The target is a STAS/SEC14 domain-containing protein from Sphingomonas.

Target sequence: MYDIVFERESALLATRWHRIFTPAEVAGYARAVMRGFLEARFHPGYRLLMDMSACGPQPQDTLAAFATQFRSFPRASRIAVVTTPSPVARAQILRRMPQPYLRLFDTAAEARAWVLA

Starting minibinder sequence: SEEELERAILGALDDPDLRAYFRIAIEGRREGDPDLARLVALNVIVSFAESDDPEERERYLDFLRKLAKWSPEARRALLTSPNEEIREYFKGVL

This is the structural model for those sequences.
Amino acid sequence: MYDIVFERESALLATRWHRIFTPAEVAGYARAVMRGFLEARFHPGYRLLMDMSACGPQPQDTLAAFATQFRSFPRASRIAVVTTPSPVARAQILRRMPQPYLRLFDTAAEARAWVLA
Amino acid sequence: SEEELERAILGALDDPDLRAYFRIAIEGRREGDPDLARLVALNVIVSFAESDDPEERERYLDFLRKLAKWSPEARRALLTSPNEEIREYFKGVL
């Protein structure tokens, strides 16, 4: 299960993942994000918060599916990812999402403060 | 072919965010949700209406024309838009 929130006043797309996804579930998630983005009248230059702290590391095929879906999406100005403090998990994320405007954080509070700055 | 038109349009769009919008519409059609192209058109119409830059406005019109050539849903959205400038422009072009 996941949560998706569009905070229009701050141009923030906030997402949270609660468990490991299958590749099919990543596709469903991406469709929900795409439709919600358009319906909320978001634009390129938005802020993206991805909170993955409530779930374990995603499998490599799931991360590949996610990176593929994300590649086709309008560009954020900042991407903050919250993950467990695992060097392996962090390296896996950075390998799949090498955007220079992406940063990793240990806590949601730190991530939110940075992505909205 | 449809795939050839999609590649031609993607190749002609220099703005990476407009390319991303077009890819969303392509993916929507492939997954049985062609209405995403209508939503993309509506979003870009808003960006057009809010822009004061003539070059940016022309890029949006160019994108919308290309999208409408590929998507009946987008075409309909342009021709029935509540934005009079959009409606009048595309009435003469489509």

All structures and outcomes described here come from computed predictions of the interface, and none has been checked by experiment.

The first mutant carries D33Y in the binder, and the mutation is predicted to be very harmful. D33 sits in the loop between the binder's second and third helices, where it forms a salt bridge with target R35. With tyrosine there, the binder can no longer be placed reliably on the target. The likely cause is the loss of a negative charge facing the arginine, although the bulky ring may also suit the loop poorly.

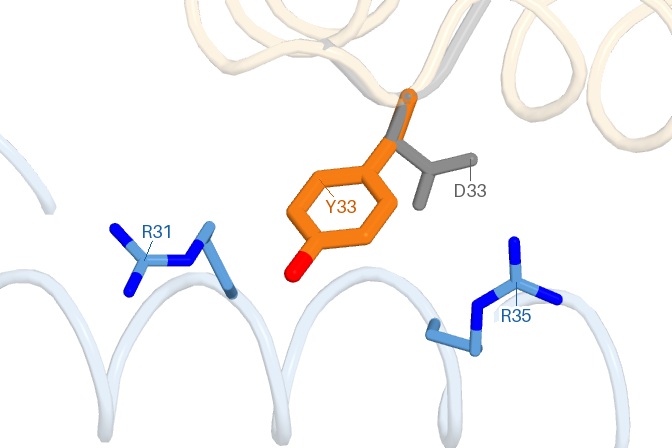
Binder mutation D33Y is shown near target R31 and R35, with the mutant laid onto the earlier design's pose, the old side chain gray, the new one orange and the target's residues blue. Dashes in these pictures mark polar contacts in a single prediction; the discussion ignores those that don't recur across predictions.

With V40W, in the binder's third helix, computed binding goes down sharply. The original valine rests against target L38, and the tryptophan mutant finds no dependable binding arrangement. Both side chains are hydrophobic, so size is the probable difficulty: an indole ring may not fit where the helix approaches this leucine.

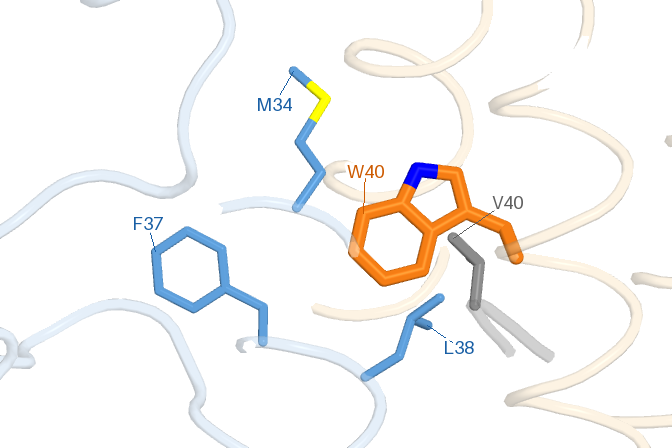
Binder mutation V40W is shown with target M34, F37 and L38.

The predicted effect of A20I, in the second helix, is positive. Isoleucine touches target F73 and P74, just as alanine does. Meanwhile binder D17 loses its hydrogen bond to the backbone of target R75, and binder I24 loses touch with F73. A larger side chain could cover more nonpolar surface, but the contacts do not clearly explain the gain. This mutant becomes the best design so far, and A20I is carried forward.

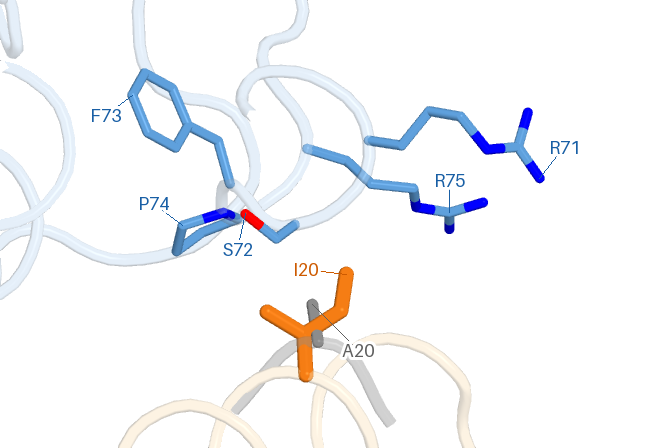
Binder mutation A20I is shown with target R71, S72, F73, P74 and R75.

E31F and L39E together are predicted to be very harmful. Beforehand, binder E31 only grazes target R31, whereas binder L39 lies against target R35, L38 and E39. The double mutant has no trustworthy placement on the target. Glutamate at position 39 removes a hydrophobic partner for L38 and brings a negative charge toward the target's own glutamate, which could account for the loss, but a contribution from E31F cannot be excluded.

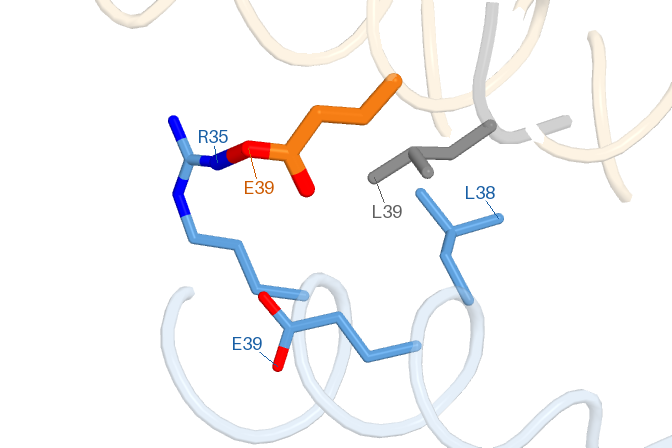
Binder mutation L39E is shown with target R35, L38 and E39.

Computed binding goes far down with D33T. The salt bridge to target R35 is given up, and the model cannot settle on a bound arrangement. Threonine is close to aspartate in size and can form hydrogen bonds, yet it fares poorly, as tyrosine does. The two results suggest that this loop position needs aspartate's charge, or perhaps its influence on the shape of the loop.

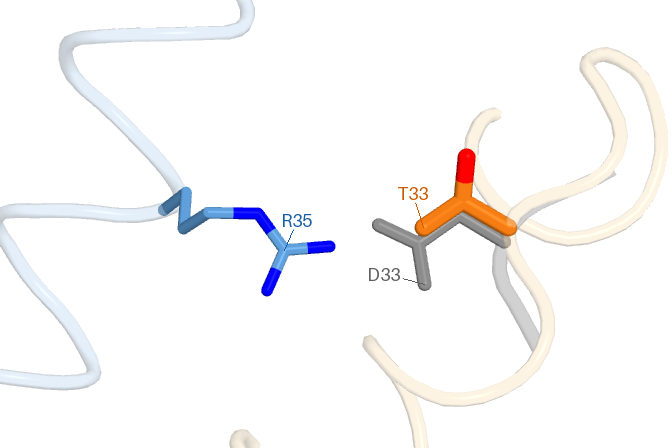
Binder mutation D33T is shown with target R35.

The next mutant combines P16E and E27W, both in the second helix, and is predicted to be helpful. Binder P16 only brushes target R75, and the glutamate replacing it has no lasting partner. At position 27, a glutamate with no consistent contact gives way to a tryptophan that spreads across target A30, R31 and M34 and hydrogen bonds to Q69. Elsewhere, binder I20 reaches target P44, and binder Y21 gains contact with F37 and a hydrogen bond to the backbone of F42, while binder N43 loses its bond to that backbone.

Tryptophan seems well suited here, since its broad ring can cover methionine and the nonpolar stem of arginine while its NH serves a polar neighbor. It is the likelier source of the gain, though neither mutation is tested alone. Both are kept in the new best design so far.

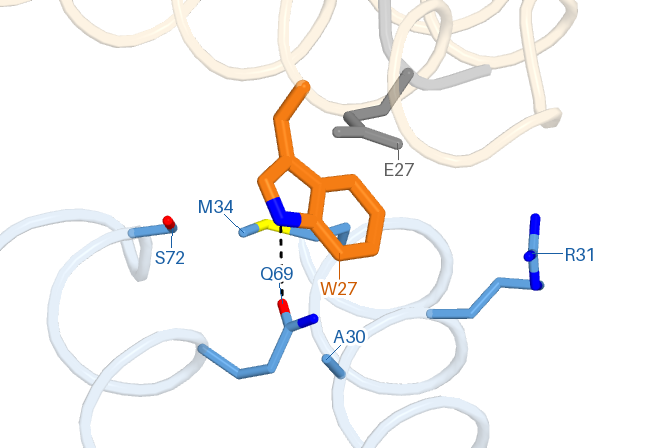
Binder mutation E27W is shown with target A30, R31, M34, Q69 and S72.

For W27A with N43Y, the predicted effect is strongly negative. Alanine retains none of the tryptophan's contacts. In the third helix, binder N43 hydrogen bonds to target R41 and the backbone of L38; tyrosine instead lies against F37, L38 and R41, with hydrogen bonds to R41 and the backbone of F42. Binder E31 gains a salt bridge to target R31, but binder Y21 loses contact with F37 and L38, and binder I20 with P44. The new contacts apparently cannot offset the missing tryptophan, or the new tyrosine crowds Y21, or both.

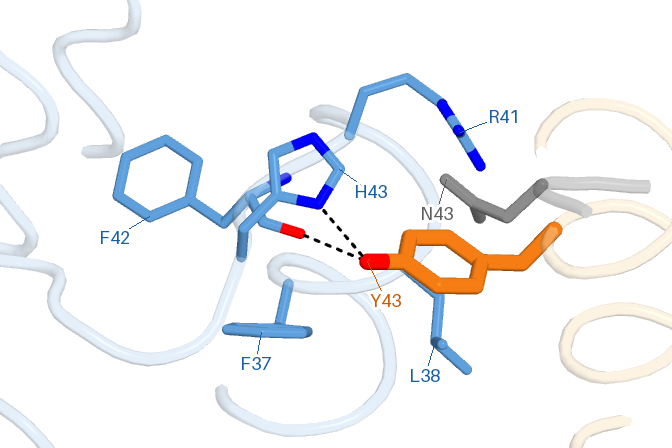
Binder mutation N43Y is shown with target F37, L38, R41, F42 and H43.

When D17Y is paired with L39R, computed binding goes down steeply. Binder position 17 trades contact with target P44 for contact with H43. At position 39, leucine's close fit against target R35 and L38 is replaced by a salt bridge to target E39, which also puts the new positive charge near R35. Binder Y21 loses its hydrogen bonds, and binder I24 no longer reaches target P74. Repulsion and lost hydrophobic contact plausibly outweigh the salt bridge, although D17Y may share the responsibility.

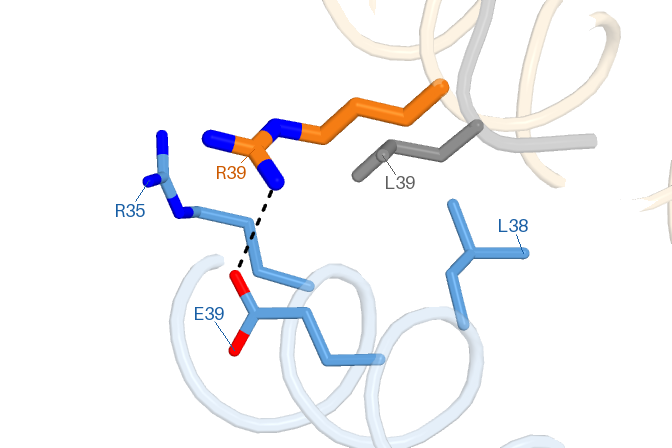
Binder mutation L39R is shown with target R35, L38 and E39.

I24Y and W27Y are jointly predicted to be very harmful. Binder I24 nestles among target M34, F37, L38 and P74, and tyrosine keeps all of these except F37. At position 27, tyrosine touches only M34, giving up A30, R31 and the hydrogen bond to Q69. Binder L36 also slips away from target L38. The mutations cannot be judged separately, but the pair suggests that shape matters along this helix and that an aromatic ring alone is not enough.

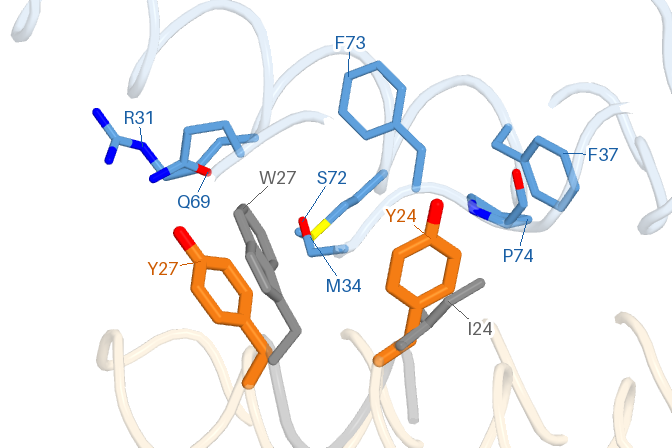
Binder mutations I24Y and W27Y are shown with target R31, M34, F37, Q69, S72, F73 and P74.

V46A, in the third helix, is predicted to be harmless, with no clear benefit. Alanine touches target R41 as valine does, so the extra methyl groups of valine seem to add little. The best design so far stays as it is.

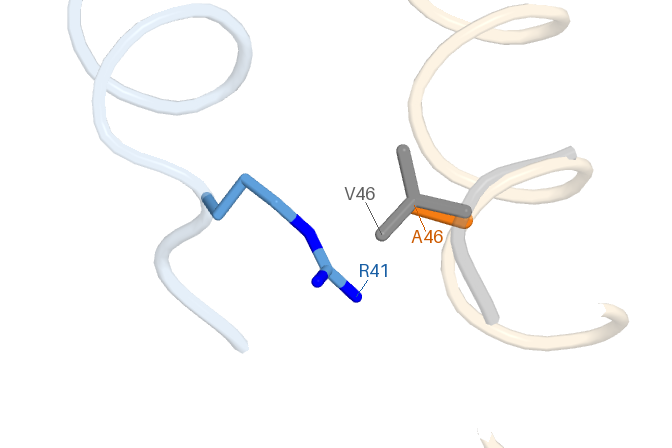
Binder mutation V46A is shown with target R41.

The combination of L39E and V40I has a large negative predicted effect. Glutamate at binder position 39 forms a salt bridge with target R35 but abandons leucine's contact with L38, while isoleucine at position 40 still meets L38. Binder D17 moves from target P44 to a hydrogen bond with H43, binder E31 bonds to Q69, and binder Y21 lets go of F37 and the F42 backbone. Either charge at position 39 has now accompanied a large loss, even with a salt bridge. Each case includes another mutation, but the pattern points to a need for a nonpolar side chain.

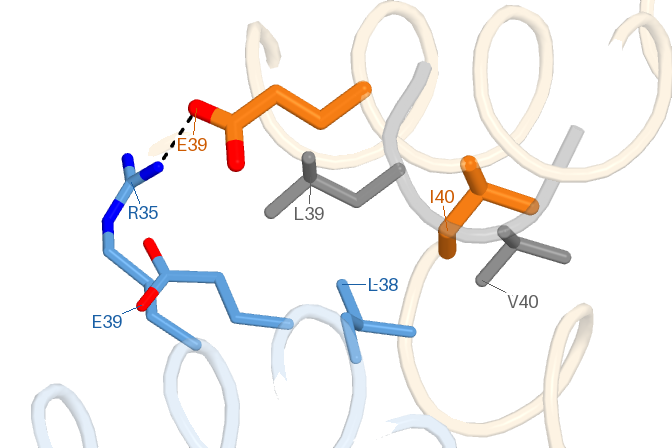
Binder mutations L39E and V40I are shown with target R35, L38 and E39.

With V40A and S47D, computed binding stays about level. Alanine at binder position 40 scarcely reaches target L38, while position 47 exchanges a hydrogen bond to target R41 for a salt bridge. The main chain of binder N43 also bonds to R41. Binder D17 again shifts from target P44 to H43, and binder Y21 again loses F37 and the F42 backbone, so those shifts need not imply a large penalty. The salt bridge may compensate for the smaller side chain, or both mutations may matter little. Neither is kept.

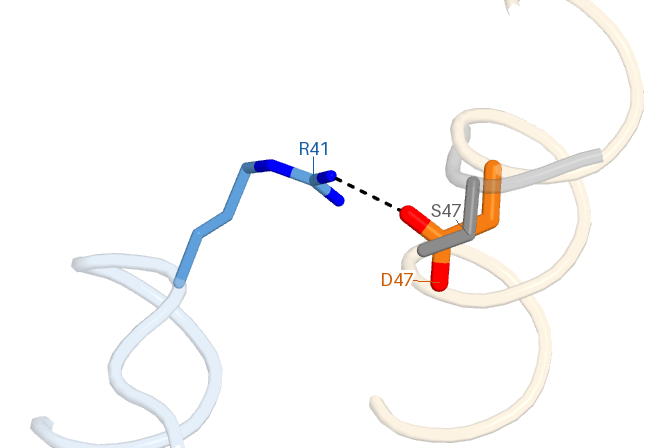
Binder mutation S47D is shown with target R41.

A mutant bearing Y21I and L39I is predicted to be harmless. Binder Y21 contacts target F37, L38 and P44 and hydrogen bonds to H43 and the backbone of F42; isoleucine keeps only L38. Binder I39 meets target R35 and L38 just as leucine does, consistent with a nonpolar preference there. Binder D17, L36 and N43 also lose interactions, and the contacts leave it unexplained why so much can go at so little cost. These mutations are not carried forward.

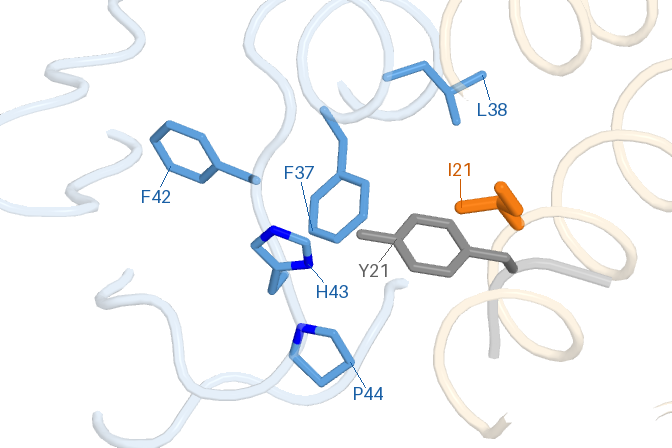
Binder mutation Y21I is shown with target F37, L38, F42, H43 and P44.

I24A on its own sends computed binding far down. Where isoleucine touches target M34, F37, L38 and P74, alanine reaches only M34, and neighboring binder Y21 loses F37 and its bond to the F42 backbone. Alanine probably leaves this hydrophobic hollow underfilled. Taken with the mutant containing I24Y, the result suggests that a medium-sized aliphatic side chain fits best.

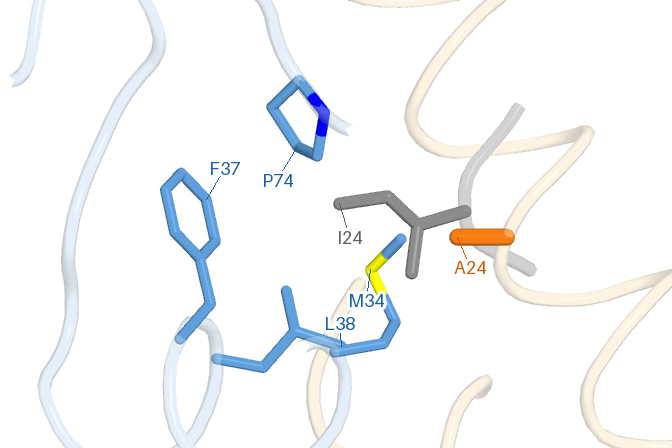
Binder mutation I24A is shown with target M34, F37, L38 and P74.

I20A together with N43V is predicted to be helpful. Binder position 20 returns to its starting alanine, keeping contact with target P44 but not P74. At binder position 43, valine replaces asparagine's hydrogen bonds with nonpolar contact against target L38 and R41. Binder D17 leaves P44 to lie against target H43 and hydrogen bond to it, while binder Y21 loses its bond to H43 and binder L36 loses L38.

Valine may suit the leucine and the arginine's hydrocarbon stem without the bulk of the tyrosine tried earlier. The gain belongs to the pair, however, and isoleucine at position 20 appears dispensable in this setting. Both mutations are carried into the best design so far.

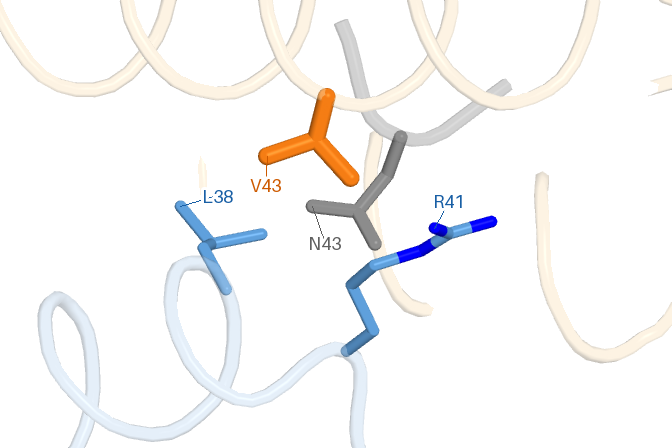
Binder mutation N43V is shown with target L38 and R41.

Tried on this updated design, V46A has a neutral predicted effect. Both valine and alanine only skim target R41, and a new hydrogen bond from the backbone of binder E31 to target R31 brings no evident benefit. Position 46 appears peripheral, and valine is retained.

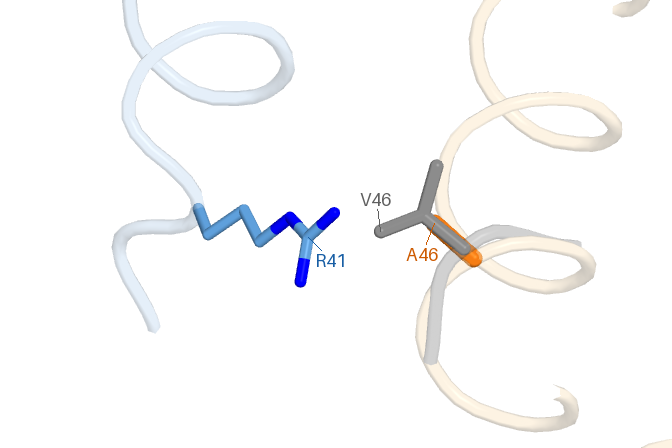
Binder mutation V46A is shown with target R41.

K91R, in the binder's sixth helix, leaves computed binding essentially unchanged. Neither lysine nor arginine has a persistent contact with the target, so this charge-preserving swap has little opportunity to affect recognition. It is not adopted.

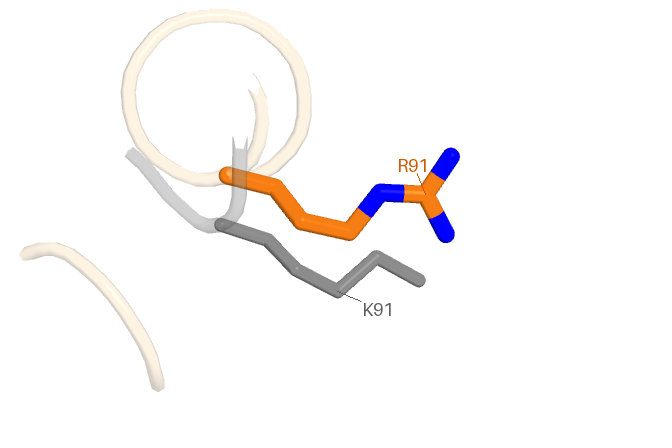
Binder mutation K91R is shown, with no target residue close enough to be drawn.

The best design overall is the one obtained with I20A and N43V. It differs from the start by P16E, E27W and N43V, has a confidently modelled interface, and is predicted to bind far better than the starting minibinder.

Final sequence: SEEELERAILGALDDEDLRAYFRIAIWGRREGDPDLARLVALVVIVSFAESDDPEERERYLDFLRKLAKWSPEARRALLTSPNEEIREYFKGVL

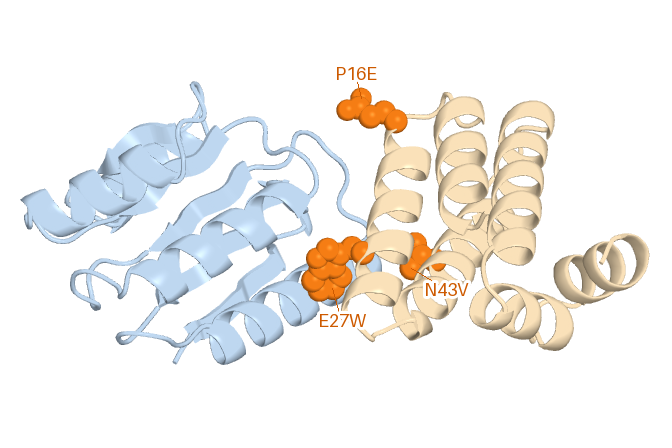
The whole final complex is shown with the target pale blue, the binder pale orange and the side chains that differ from the start as orange spheres.

For this target, the predictions favor a binder that covers the hydrophobic surface around M34, F37, L38 and P74 with closely fitting side chains. On the binder's second helix, that means isoleucine at position 24 and tryptophan at position 27, the latter extending over target A30, R31 and M34 and hydrogen bonding to Q69. Position 20 can be alanine or isoleucine, depending on context, and position 21 tolerates isoleucine in place of tyrosine, at least alongside L39I. On the third helix, the favored residues around target L38 are nonpolar and modest in size: leucine or isoleucine at 39, and valine at 40 and 43.

Acidic residues complete the modelled interface. Binder D33 and D35 pair with target R35, and binder E50 with target R41, though only D33 is tested by mutation and shown to be sensitive. The predictions argue against replacing that aspartate with a neutral residue, shrinking position 24 or putting tryptophan at 40. With less certainty, because the mutations come in pairs, they also disfavor losing W27, placing tyrosine at 24 or 43, and introducing either charge at 39, even where it offers a salt bridge.